The target is a polymerase nucleotidyl transferase domain-containing protein from unclassified Euryarchaeota, possibly a single domain of it.

Target sequence: MKDLRRIAEDFARRLKAKYGDRIERVVLFGSVARGDHRADSDVDLLVVTEDTSWAFRLRLAEDATECLAREGVYVSAKPVSPEELAGMKGTLFERNVRTEGHVLA

Starting minibinder: SAEKRARRARVIADLIAFVESLIEVLSSGGLTKSQYERASDQRVDELMFIFWIELGLDDDDDEELERARERLKAYLRDRFRRARDALQ

The two are predicted to dock like this:
Amino acid sequence: MKDLRRIAEDFARRLKAKYGDRIERVVLFGSVARGDHRADSDVDLLVVTEDTSWAFRLRLAEDATECLAREGVYVSAKPVSPEELAGMKGTLFERNVRTEGHVLA
Amino acid sequence: SAEKRARRARVIADLIAFVESLIEVLSSGGLTKSQYERASDQRVDELMFIFWIELGLDDDDDEELERARERLKAYLRDRFRRARDALQ
Repeated sequence: MKDLRRIAEDFARRLKAKYGDRIERVVLFGSVARGDHRADSDVDLLVVTEDTSWAFRLRLAEDATECLAREGVYVSAKPVSPEELAGMKGTLFERNVRTEGHVLA
Repeated sequence: SAEKRARRARVIADLIAFVESLIEVLSSGGLTKSQYERASDQRVDELMFIFWIELGLDDDDDEELERARERLKAYLRDRFRRARDALQ
């Protein structure tokens, strides 16, 4: 059985190594963060970055695809700016990220 | 306008080229048919969202853009399907 938490941590480290200061932090959320996931659950990552351009979104999609090819694990890596994240205060999504999320890198 | 059309063409070409690179990665990974289908469907949805962000924000109710989006979505879905069908 795959260790999705460990794979998520490795993926976050790879992103930080590849992109450096472009990424402020990587936050694991969702079922893997809660510990109630299934073997085929997505690894849900919030990538906090000022760069939410379509070009960077494509790079993250490629990185997620490479992880699937390498580990057999589905990664959803969603870029969000600090400003967008601040604007989400009061939403159910923000509450779940804040209470259940784990900063991995 | 001619500028809007040129930008649209460049974005479409870039998304098609990107799908070709994704197909290479997906085909190399020993994925099951079900894993491939799930991954490719997710990627098509992401690319259609990116298309809308990049092009849709500047347009007021552009029917030509929506037709281009529909054609691109169908093309990308079919391209992934053909690549999957070519796997051993």

All structures here are computed, as is every judgment of whether a change strengthens, weakens or maintains binding; nothing is measured.

The first variant is A39->E, in the binder's second helix, where alanine grazes target L68 and Y74. Predicted affinity is much lower. The model finds no reliable pose, probably because a longer, charged side chain fits poorly beside these largely nonpolar residues.

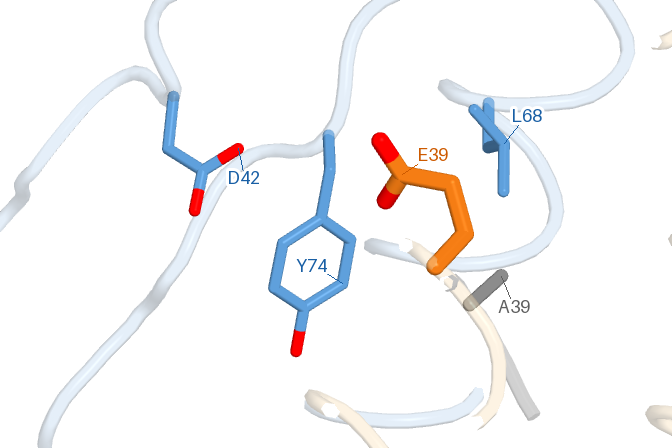
A39->E near target D42, L68 and Y74, with the old side chain gray, the new one orange and target residues blue. The close-ups each come from a single predicted structure, whose polar contacts are dashed; the description keeps to bonds found in a majority of the models.

R43->M, also in helix 2, replaces an arginine that hydrogen-bonds to target T65. Predicted affinity is essentially unchanged, and the starting design remains the parent sequence. Methionine packs against target T65 and Y74, while helix 1 loses contacts with target W54, L58 and E62, so gains and losses may cancel.

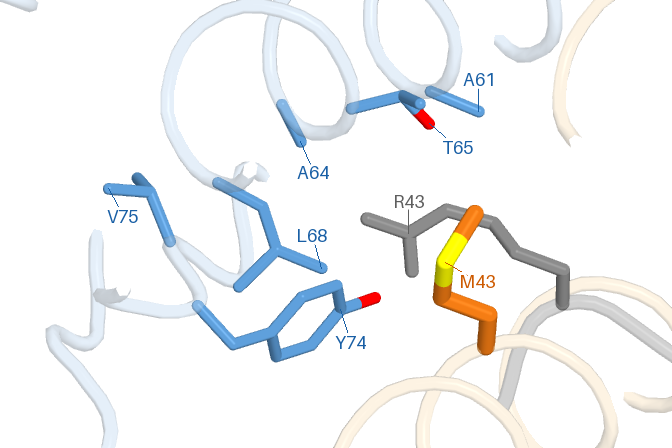
R43->M near target T65, L68 and Y74.

Q35->A and R38->I come together in helix 2. Q35 only brushes target Y74, whereas R38 packs on it, hydrogen-bonds to the backbone of target D40 and forms a salt bridge with target D42. The variant is far less likely to bind, by the model, and has no dependable pose. Isoleucine cannot supply arginine's charge pairing with this acidic loop, a plausible cause, though the substitutions are not tested separately.

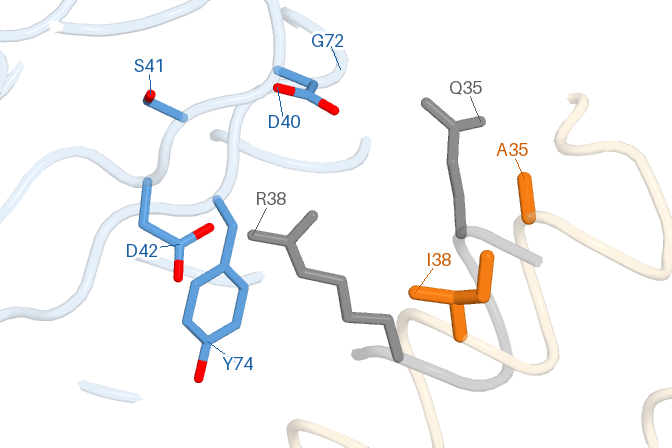
Q35->A and R38->I near target D40, D42 and Y74.

R43->N is paired with F49->L, removing the hydrogen bond to target T65 and a phenylalanine in helix 2 that skims target R57. Predicted affinity decreases. Asparagine hardly reaches T65 and leucine makes no lasting contact. Either smaller side chain could be responsible.

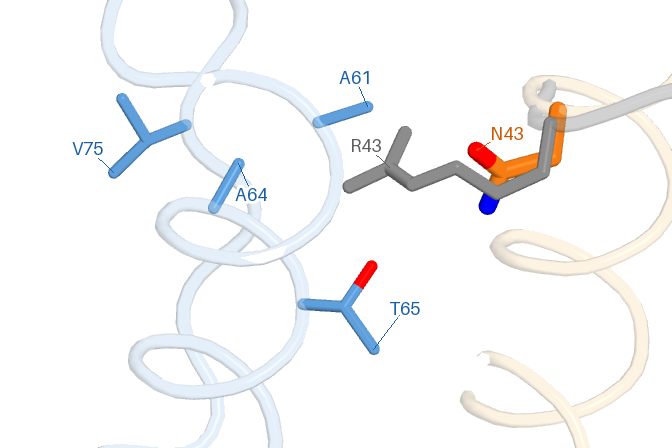
R43->N near target A61 and T65.

Q35->E and E54->Q alter both ends of helix 2, where Q35 lightly touches target Y74 and E54 lies against target W54. The variant is expected to be a much weaker binder. No convincing pose emerges. A new negative charge near the target's acidic loop may be unfavorable, but the effect of losing the charge at binder position 54 cannot be separated from it.

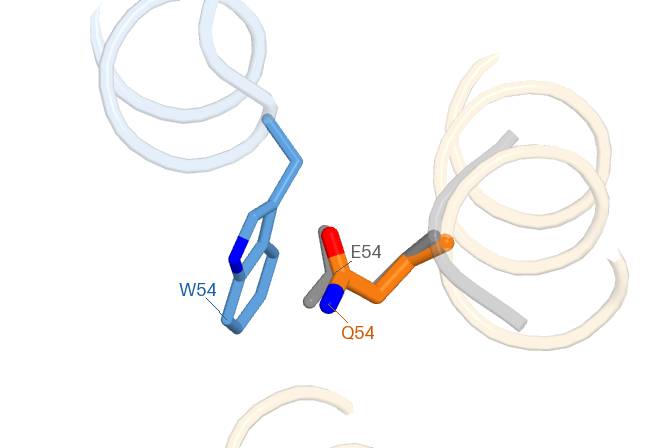
E54->Q beside target W54, with the variant overlaid on the parent's pose.

G29->S is combined with R43->M. The glycine, at the end of helix 1, barely meets target A69, and the arginine hydrogen-bonds to target T65. Predicted affinity increases greatly, and this variant becomes the parent sequence. S29 packs on A69, binder L26 gains target L68 and A69, and M43 again lies against target T65 and Y74. Since R43->M alone was neutral, serine appears to make the difference, at least alongside methionine, perhaps by steadying the helix end.

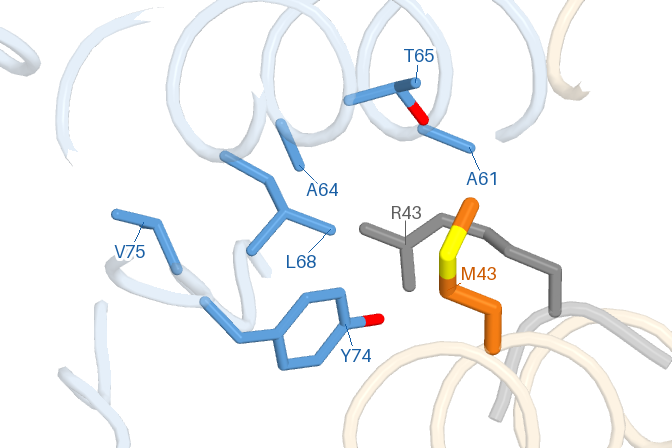
R43->M near target T65, L68 and Y74.

L22->Q and S29->F change helix 1 residues that rest on target T65 and A69, respectively. Predicted affinity is far lower. Glutamine adds a hydrogen bond to T65 and phenylalanine still touches A69, but binder L26 loses A69, binder L31 loses target L68, and the salt bridge from binder R38 breaks. Either substitution might unsettle this end of the interface.

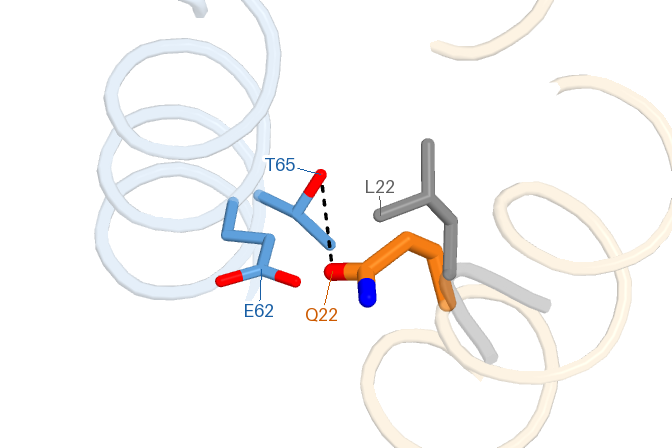
L22->Q near target E62 and T65.

S29->A removes only the hydroxyl from the serine that packs on target A69. By the model, the variant is much less likely to bind. Alanine keeps that contact, but binder L26 loses its own with A69. The hydroxyl may help shape the turn after helix 1, which would also fit the poorer results with glycine and phenylalanine.

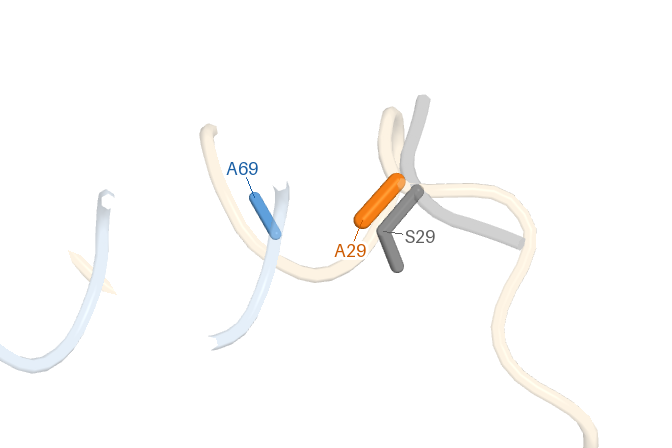
S29->A beside target A69.

I50->V shortens a helix 2 residue lying against target W54, R57 and L58. Predicted affinity is higher, and the substitution joins the parent sequence. Valine retains W54 and R57 but not L58, and binder I53 also loses R57. These contacts do not explain the gain.

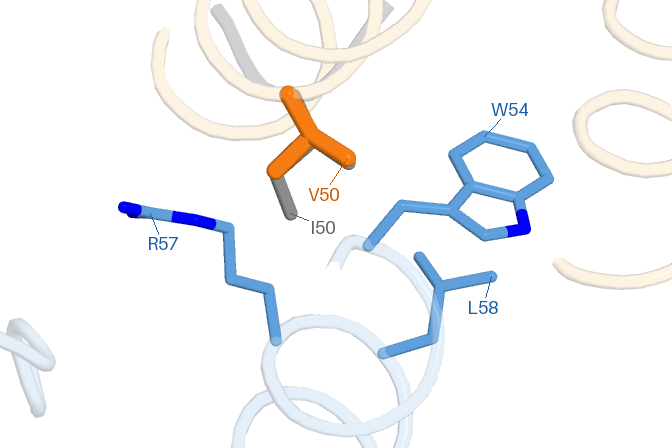
I50->V near target W54, R57 and L58.

L47->W enlarges a helix 2 residue that only just reaches target L58. The variant is expected to be a weaker binder. Tryptophan packs on target W54, L58 and A61, but its bulk may strain the fit between the helices despite the added contact.

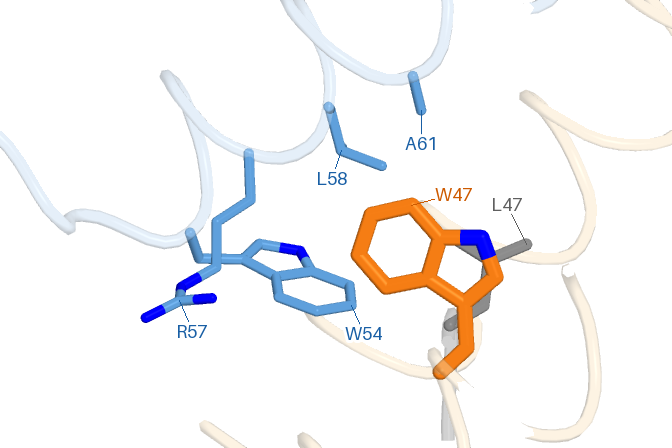
L47->W near target W54, L58 and A61.

D14->F replaces a helix 1 aspartate that, in the current parent, grazes target W54. Predicted affinity increases, and this substitution is carried forward. F14 packs on W54 and the pose shifts: binder F18 moves from target A61 and E62 to W54 and R57, while binder S21 meets target L58. An aromatic ring probably suits the tryptophan better than a carboxylate does.

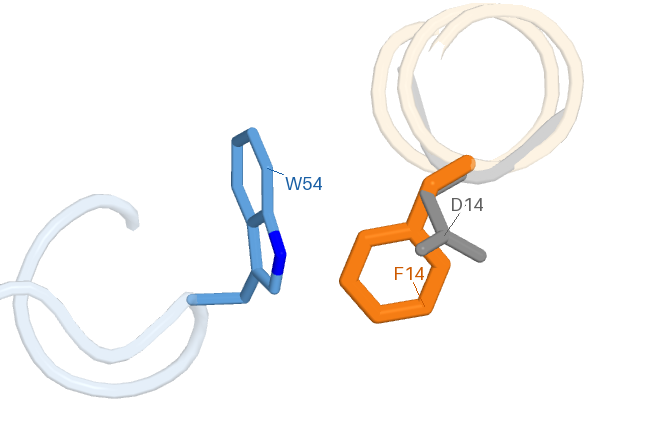
D14->F beside target W54, with the old binder overlaid on the new pose.

F49->R changes a phenylalanine that now sits against target K78, V80, M88 and F93. Predicted affinity decreases sharply. Arginine finds no stable contact, and binder W52 loses M88. This mostly hydrophobic patch, edged by a lysine, is likely a poor home for a positive charge.

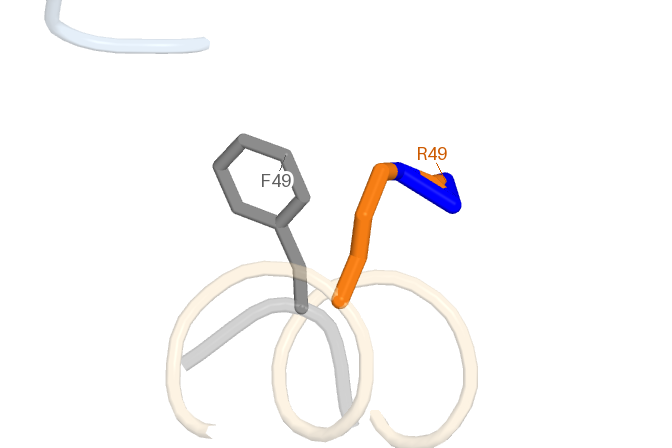
F49->R, with the old binder overlaid on the new pose and no target residue near enough to draw.

L26->R alters a helix 1 leucine now in marginal contact with target T65. The variant is less likely to bind, by the model. Arginine only brushes target T65 and Y74, so it may bring charge to the interface without a partner to pay for it.

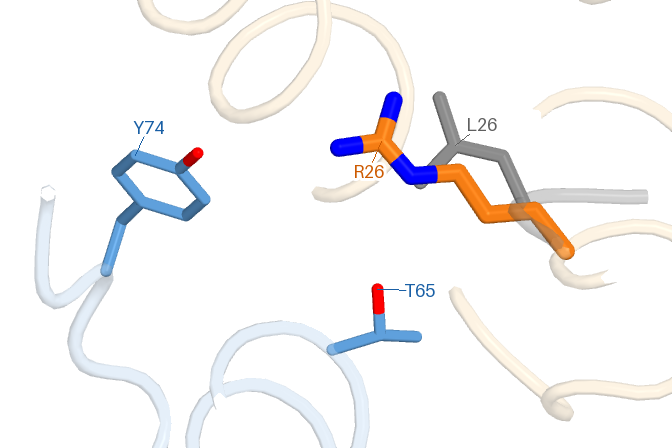
L26->R near target T65 and Y74.

Q42->S and E46->P fall in the middle of helix 2. Q42 hydrogen-bonds to target D42 and packs on Y74, while E46 hydrogen-bonds to target Y74 and S76 and lies against K78. A much weaker binder is expected. The model cannot place it with confidence. Serine may be too short and proline probably disrupts the helix, though their shares of the loss are unknown.

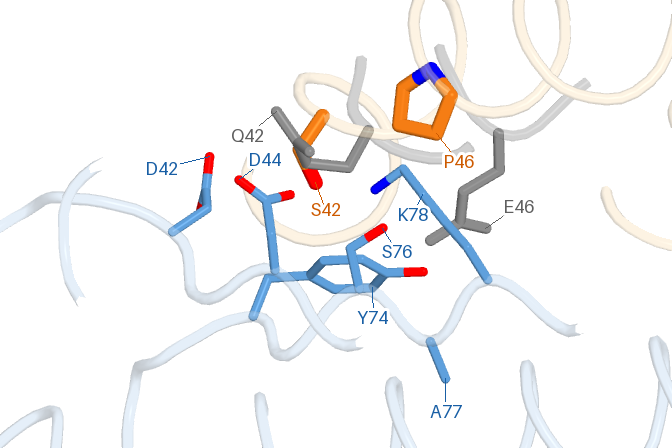
Q42->S and E46->P near target D42, Y74, S76 and K78, with the variant overlaid on the parent's pose.

Q35->Y replaces a glutamine that now packs on target L68. Predicted affinity is much lower. No reliable pose is found, suggesting that a large, rigid ring does not fit beside the target loop following L68.

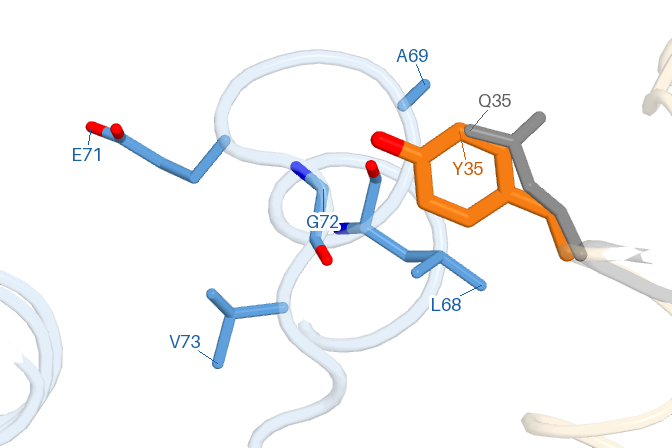
Q35->Y near target L68, A69 and G72, with the variant overlaid on the parent's pose.

V50->L lengthens the valine resting on target W54. Predicted affinity stays about level, and the parent sequence is kept. Leucine contacts target R57 instead, and binder L15 loses W54, so the position seems to allow some rearrangement in this pose.

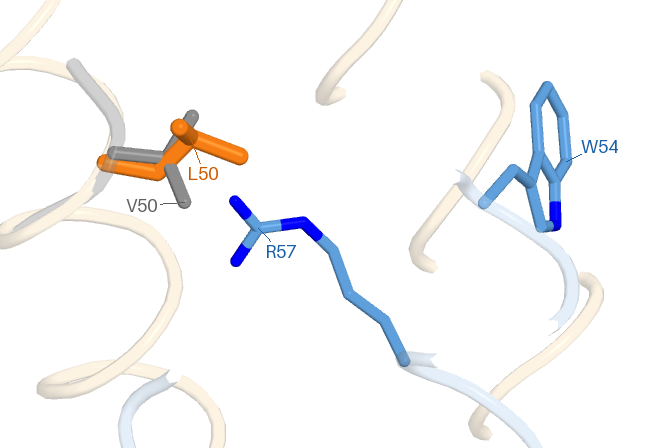
V50->L near target W54 and R57.

The best design carries D14->F, G29->S, R43->M and I50->V. Its modelled interface is confident, and it is expected to be a much stronger binder than the starting design.

Final sequence: SAEKRARRARVIAFLIAFVESLIEVLSSSGLTKSQYERASDQMVDELMFVFWIELGLDDDDDEELERARERLKAYLRDRFRRARDALQ

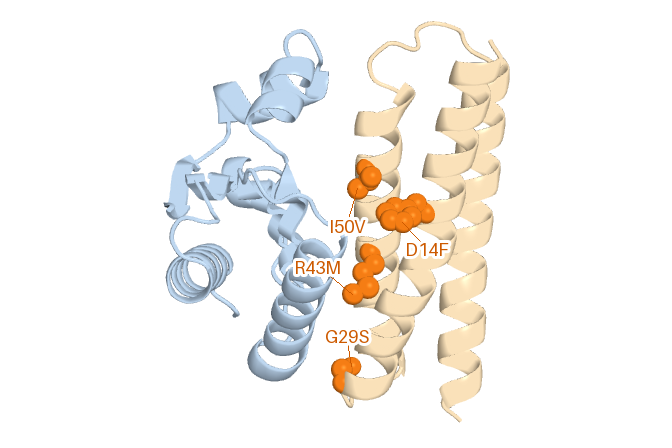
The final complex, with the target pale blue, the binder pale orange and the substituted side chains as orange spheres.

The predictions favor a binder that covers two hydrophobic areas of this target. Target W54 and L58 take aromatic and aliphatic side chains, with binder F14, L15, F18 and V50 around the tryptophan and F18 and V25 on the leucine. Leucine also serves at binder position 50. The patch around target V80, M88 and F93 is covered by binder F49 and W52, and disfavors arginine at position 49.

Alongside these, the models favor polar side chains with enough reach: binder R38 for the acidic loop at target D40 to D42, Q42 for target D42, and E46 for target Y74 and S76. The evidence for these comes from modelled contacts and paired substitutions. Near target L68, A69 and Y74, the preferred binder residues are serine at 29, leucine at 31, glutamine at 35 and a small alanine at 39. The predictions argue against arginine at binder position 26, glutamate at 39, bulky rings at 35 or 47, and probably proline within helix 2.